# Side-chain choices for a nanobody against a cyanobacterial nucleotidyltransferase domain

This site sets greasy side chains beside charged ones, across helices, strands and the end of the chain. A binder has to cover the nonpolar surface without stranding polar groups away from water. The target is a nucleotidyltransferase domain-containing protein from Pseudanabaena cinerea, and the binder is a 116-residue nanobody. Every structure and effect on binding here is computed, not measured.

Target sequence: MESKVLLQRIKEIVYEIEPTAQIFLYGSRARANARPDSDWDILILVDGVVNPSRRDRLRHQIYEIEWETGEVICSIIRSRQEWNTPRFQQTPFSKSIEKEAILL

Starting nanobody: EVQLVESGGGLVQAGGSLRLSCAASGSISSVDGSGWYRQAPGKQRVVVASINELLGIFYSNSVKGRFTISRDNAKNTVYLQMNSLKPEDTAVYYCWLVYGRLRDYWGQGTQVTVSS

Co-folded model of the target and the binder:
Amino acid sequence: MESKVLLQRIKEIVYEIEPTAQIFLYGSRARANARPDSDWDILILVDGVVNPSRRDRLRHQIYEIEWETGEVICSIIRSRQEWNTPRFQQTPFSKSIEKEAILL
Amino acid sequence: EVQLVESGGGLVQAGGSLRLSCAASGSISSVDGSGWYRQAPGKQRVVVASINELLGIFYSNSVKGRFTISRDNAKNTVYLQMNSLKPEDTAVYYCWLVYGRLRDYWGQGTQVTVSS
């Protein structure tokens, strides 16, 4: 599947469930050094509390895309409010994402 | 620090049109993305339309075919042309930009009210 077609599909599915979301690609696919079999690393920032039910709904829809396409999509779902705190922005993970993340 | 100022909101009858503008205090030619969200009374702020470098233009299903997002880099301005407005389009409309990865800016919002 064409990379842009896959990413557009992910964006559409996420917005059907989480219209507040901001969605980012990171990892090797964002750095343009991915192997053909590399995972798709996706960060999803949403408003409000991220409880297990909310996370599971998104993961279920992403699993359906994986099943349809044979691609592996690794998603992280976080509160936008928590992500934007100074404390969280100091973490090694947040700093790594900031260097490479691409808005979808 | 980038500042965003929305304008063009107001009261309009159903079926009418409005054009929202979002003026940025800095260059928008280097942004990773730009767009519009809206927040109806008592509801969460939701995406309306966006432009990003990777995927191009996106519209929520509720506005496809009626709204058009555009950019004028020379004027550092993002636009939302809203046609065939409906009462359910009533909301505060917010402009946003993303400069660099994960660094976003929001405007103060402009009220759009669509009467029946």

Numbering is sequential along each chain rather than by antibody convention, and all substitutions are in the binder.

## 1. N52T

Prediction places N52T above the starting design. In CDR2, Asn52 rests against target Leu104 and hydrogen-bonds to its backbone. Threonine gives up that bond but touches both Leu103 and Leu104, suggesting that its small, branched shape suits these target leucines. Binder Leu55 and Phe58 also gain contacts with target Lys11 and Glu12, respectively. N52T is carried forward as the running best.

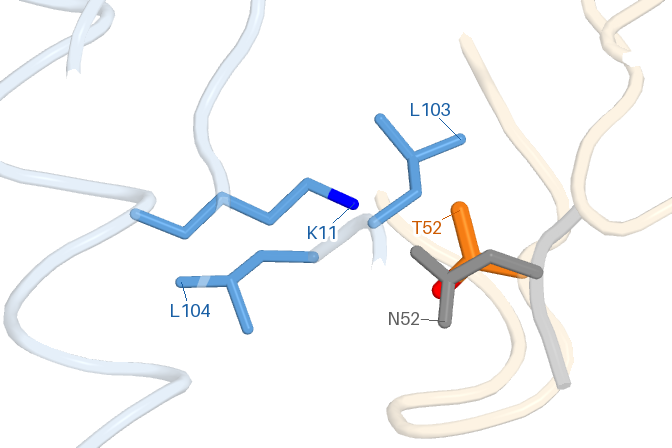
N52T, with the old side chain gray, the new one orange, and target Lys11, Leu103 and Leu104 blue. Each close-up shows one of several predicted models, with close polar atoms joined by dashes; a bond that most other predictions lack is treated as absent in the text.

## 2. G33M+W96Y

Modelled binding after G33M+W96Y is on par with the running best. Met33 in CDR1 covers target Leu103, which glycine only grazes, while CDR3 position 96 trades its Leu103 contact for a hydrogen bond to target Gln22. Binder Thr52, Leu55 and Asp104 each lose a contact, so gains and losses may cancel. Neither substitution is kept.

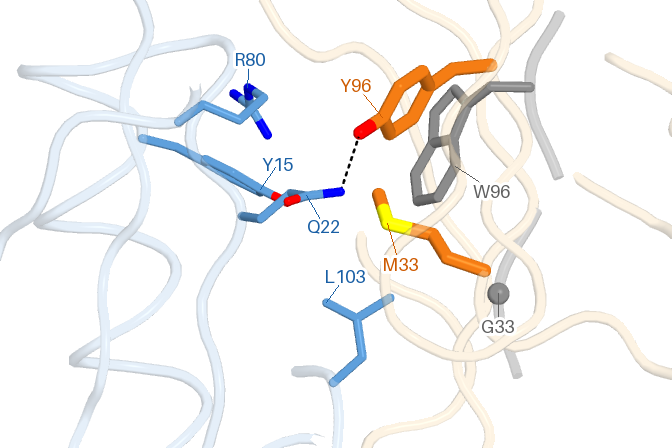
G33M+W96Y with target Tyr15, Gln22, Arg80 and Leu103.

## 3. L55Y

With L55Y, the binder is expected to bind far worse. Leu55 in CDR2 nestles between target Leu104 and the helix bearing Lys4, Leu7 and Lys11. The variant cannot be placed reliably, perhaps because a rigid phenol ring fits that space poorly. Leucine stays.

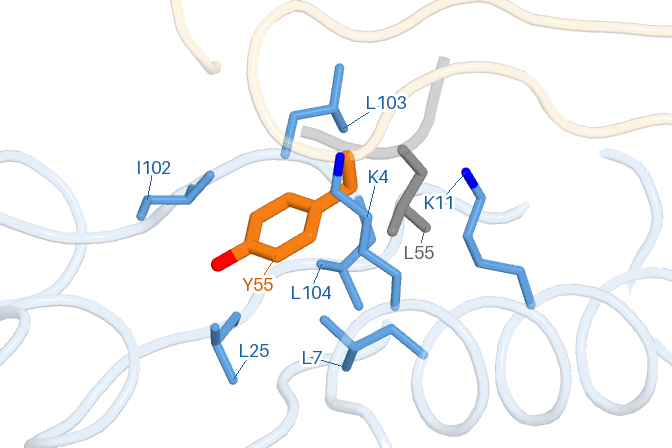
L55Y with target Lys4, Leu7, Lys11 and Leu104.

## 4. T52K

T52K is computed to fall far below the running best. Thr52 lies against target Leu103 and Leu104, whereas lysine yields no dependable binding geometry. A long, charged chain is probably hard to accommodate beside these leucines. Threonine stays.

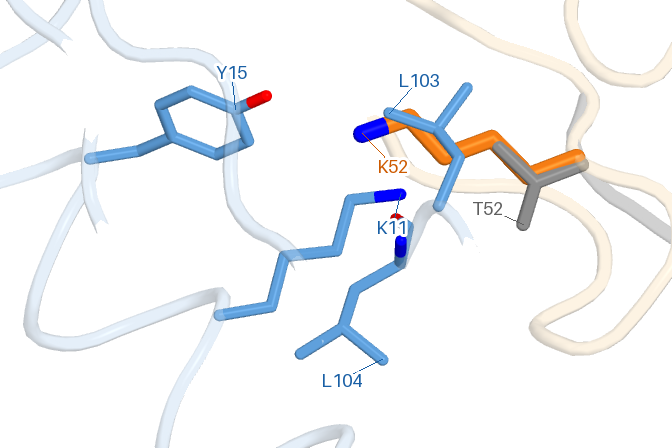
T52K overlaid on the earlier design's pose, with target Lys11, Tyr15, Leu103 and Leu104.

## 5. L54D

Predicted binding after L54D is far worse than that of the running best. Leu54 in CDR2 makes a nonpolar contact with target Ile102, and the variant's placement is uncertain. Stripping water from a carboxylate beside isoleucine is a likely cost. The substitution is dropped.

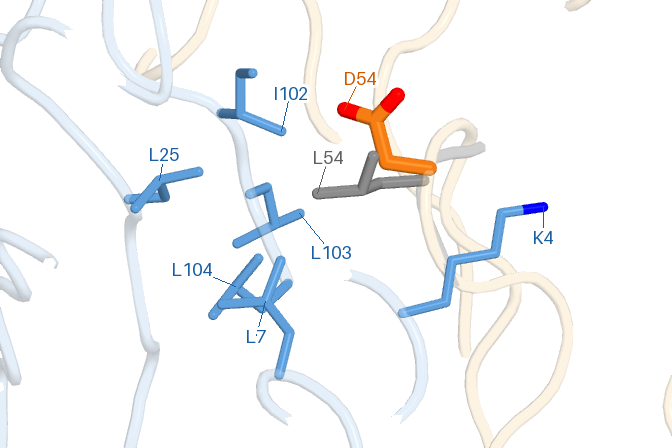
L54D with target Lys4, Leu7, Leu25 and Ile102.

## 6. T52L+L55Q

With T52L+L55Q, binding is expected to be much weaker. The original CDR2 residues share target Leu104, and no trustworthy arrangement emerges for their replacements. Extra bulk at 52, polarity at 55, or both could be responsible. Neither is kept.

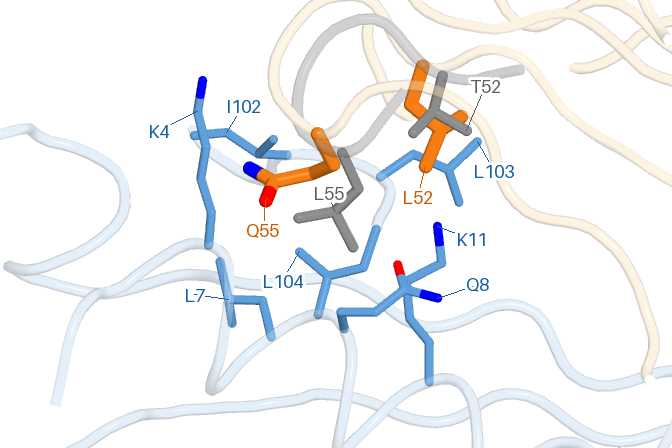
T52L+L55Q with target Lys4, Leu7, Leu103 and Leu104.

## 7. R101L

Prediction puts R101L above the running best. Arg101 in CDR3 lies along target Glu98, Lys99 and Ala101, hydrogen-bonding to the Glu98 backbone. Leucine still touches Glu98 but reaches target Phe24, Leu45 and Trp83. Covering this hydrophobic patch appears to outweigh losing that bond and several contacts elsewhere, including the backbone bond from binder Val47 to target Pro19. R101L is carried forward.

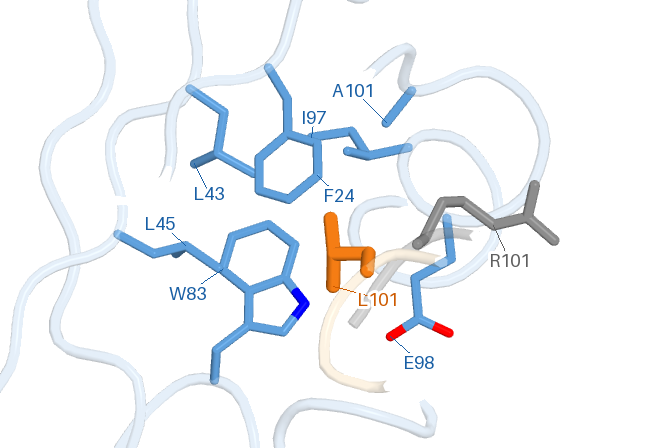
R101L with target Phe24, Leu45, Trp83 and Glu98.

## 8. L55F+F58Y+L101P+D104I

Computed binding after L55F+F58Y+L101P+D104I is far worse than that of the running best. Binder Phe55 adds contacts with target Gln8 and Lys11, but Tyr58 retains only target Tyr15. Binder Pro101 leaves the hydrophobic patch, and Ile104 cannot make aspartate's hydrogen bond to target Gln22 or its salt bridge to Arg80. No single substitution can be blamed, and all are dropped.

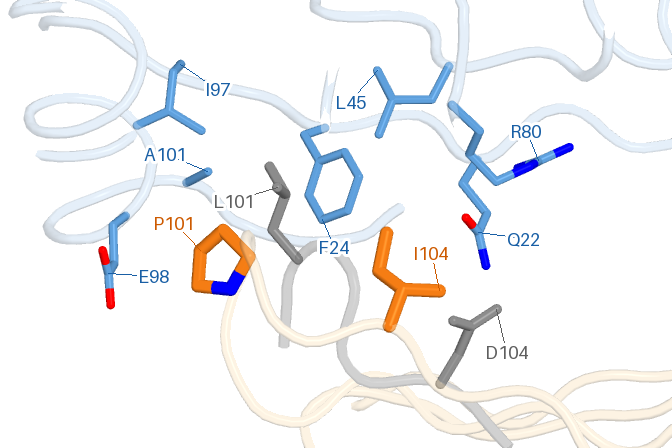
L101P+D104I with target Gln22, Phe24, Arg80 and Glu98.

## 9. T52E+L54Q+I57L+L102Q

With T52E+L54Q+I57L+L102Q, predicted binding falls sharply. Beforehand, binder Thr52 and Leu54 cover the target's last three residues, Leu102 meets target Trp83 and Asn84, and Ile57 has no lasting partner. The variant's position is too uncertain to assign contacts. Added polarity in CDR2 is one possible cause, and nothing is kept.

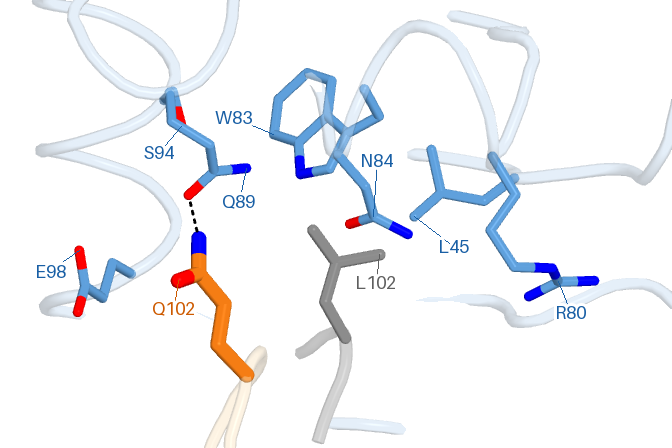
L102Q with target Arg80, Trp83, Asn84 and Gln89.

## 10. V98Q+L102P

Modelling ranks V98Q+L102P above the running best. In CDR3, Gln98 preserves valine's contact with target Leu103 and adds Phe24, while position 102 shifts from target Trp83 and Asn84 to Gln89 and Glu98. Framework Tyr37 and Val47 regain hydrogen bonds to the target backbone. Glutamine's reach or proline's stiffness may help, but their effects are not separated. Both are carried forward.

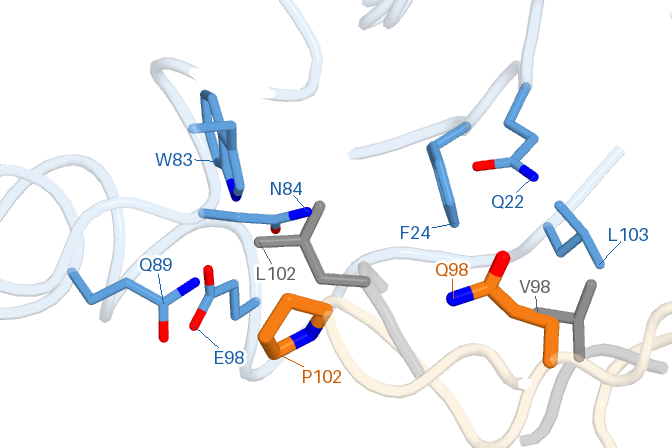
V98Q+L102P with target Phe24, Trp83, Gln89, Glu98 and Leu103.

## 11. W96F

Predicted binding after W96F is worse than that of the running best. Trp96 in CDR3 spans target Gln22 and Leu103, whereas phenylalanine only brushes Leu103. A new hydrogen bond from binder Gln98 to target Gln22 apparently does not make up for the smaller ring. Tryptophan stays.

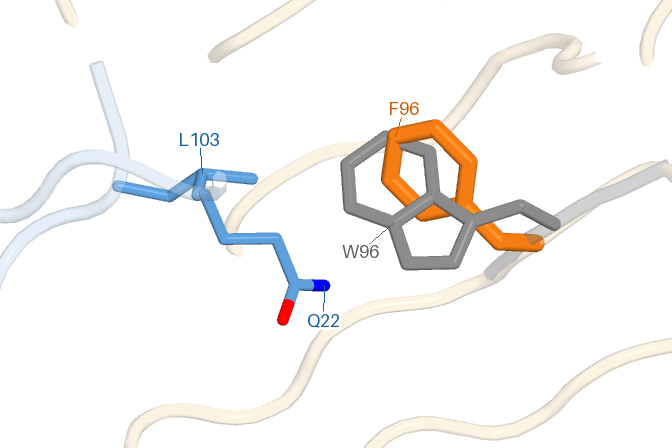
W96F with target Gln22 and Leu103.

## 12. L101H

With L101H, the binder is expected to bind far worse. Histidine keeps target Phe24 and Glu98 and adds Ile97, but loses Trp83 and Ala101. Its polar, flat ring probably suits this patch less well than leucine, which stays.

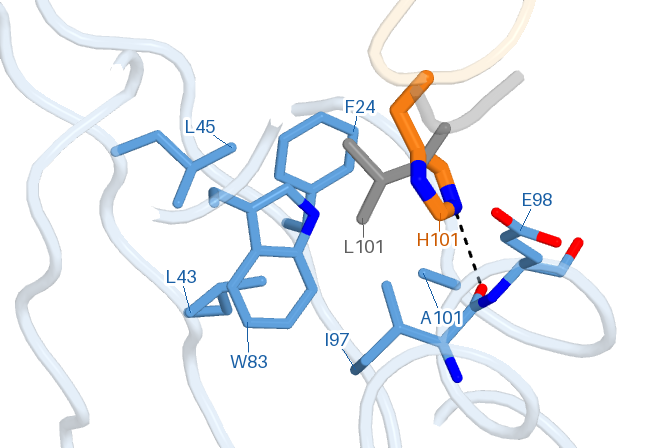
L101H with target Phe24, Trp83, Ile97 and Glu98.

## 13. F58R

Computation places F58R far below the running best. Phe58 in CDR2 lies across Lys11, Glu12 and Tyr15 on the target helix. Arginine touches only the like-charged Lys11, so lost aromatic packing and repulsion may both contribute. The substitution is dropped.

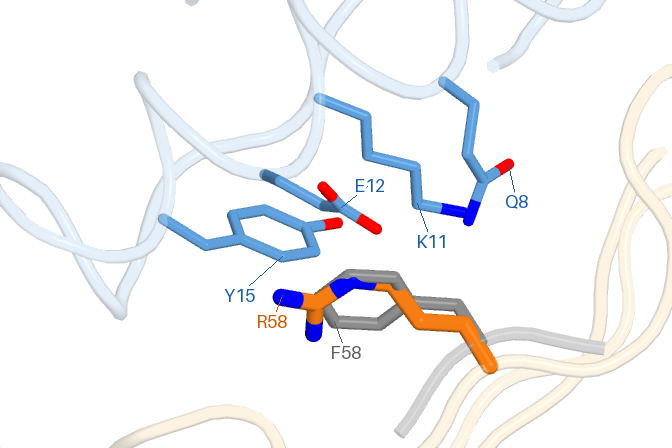
F58R with target Gln8, Lys11, Glu12 and Tyr15.

## 14. F58L

Modelled binding after F58L is worse than that of the running best. Leucine meets target Gln8 and Lys11 but loses Glu12 and Tyr15, and binder Tyr37 and Val47 lose their bonds to the target backbone. The setback is milder than with arginine, suggesting that nonpolar character helps but cannot replace the ring. Phenylalanine stays.

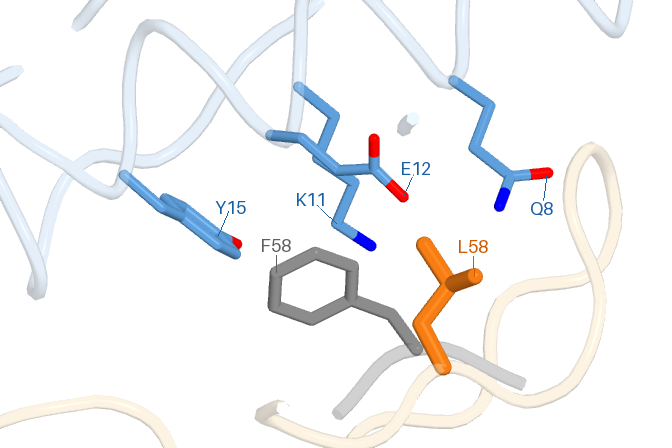
F58L with target Gln8, Lys11, Glu12 and Tyr15.

## 15. I57T+Y99K+G100R+D104S

With I57T+Y99K+G100R+D104S, the binder is predicted to bind better. Unlike glycine, Arg100 in CDR3 hydrogen-bonds to the backbone of target Lys99. Binder Ser104 gives up aspartate's faint contact with target Gln22, which now bonds to framework Tyr37. Binder Thr57 newly grazes target Gln8, and position 99 still has no regular partner. The new bonds may explain the gain, though no substitution is isolated. All four are carried forward.

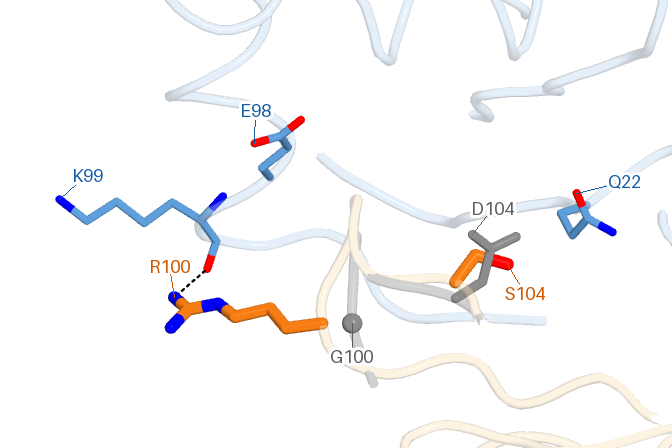
G100R+D104S with target Gln22, Glu98 and Lys99.

## 16. G33A+L54F+L55V+Q98F

Prediction puts G33A+L54F+L55V+Q98F far below the running best. Binder Ala33 settles against target Leu103, Phe54 adds target Leu7 and Leu25, and Phe98 keeps glutamine's partners. Binder Val55 exchanges target Lys4 and Leu7 for Gln8 and Lys11. Both hydrogen bonds gained in variant 15 disappear, but with new contacts forming elsewhere, the size of the drop is not well explained. None is kept.

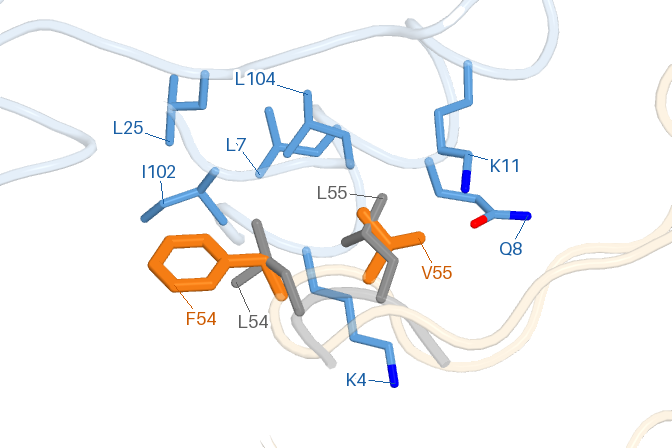
L54F+L55V with target Lys4, Leu7, Leu25 and Ile102.

## The resulting design

The overall best is variant 15, carrying N52T+I57T+V98Q+Y99K+G100R+R101L+L102P+D104S. Its interface is confidently modelled, and it is predicted to bind far better than the start.

Final sequence: EVQLVESGGGLVQAGGSLRLSCAASGSISSVDGSGWYRQAPGKQRVVVASITELLGTFYSNSVKGRFTISRDNAKNTVYLQMNSLKPEDTAVYYCWLQKRLPRSYWGQGTQVTVSS

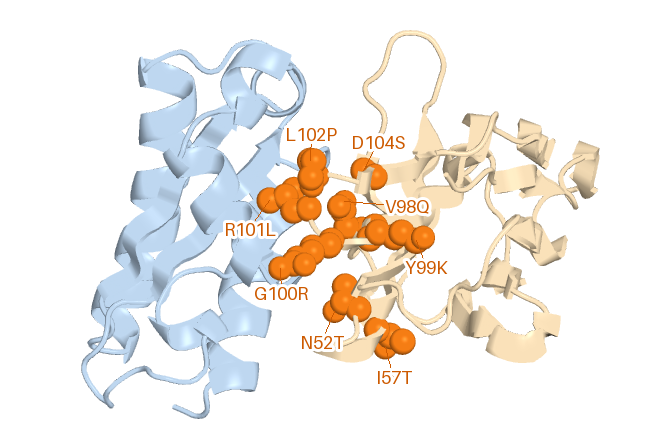
The whole final complex, with the target pale blue, the binder pale orange and side chains that differ from the start as orange spheres.

## What this target wants

The predictions favor close, largely nonpolar coverage of the target's last three residues and the neighboring helix. In CDR2, that means a small threonine at 52, leucines at 54 and 55, and phenylalanine at 58 against target Tyr15. In CDR3, they favor tryptophan's broad ring at 96 over target Leu103, and leucine at 101 against target Phe24 and Trp83.

Binder Tyr37, Val47, Ser50 and Arg100 supply hydrogen bonds, several to the target backbone. Binder Gln98, Pro102 and Arg100 are supported only as parts of combined substitutions.

The predictions argue against lysine at 52, aspartate at 54, tyrosine at 55, arginine or leucine at 58, a smaller ring at 96, and polar side chains at 101. Extra contacts alone do not ensure better predicted binding, and a hydrogen bond can be worth trading for a closer nonpolar fit.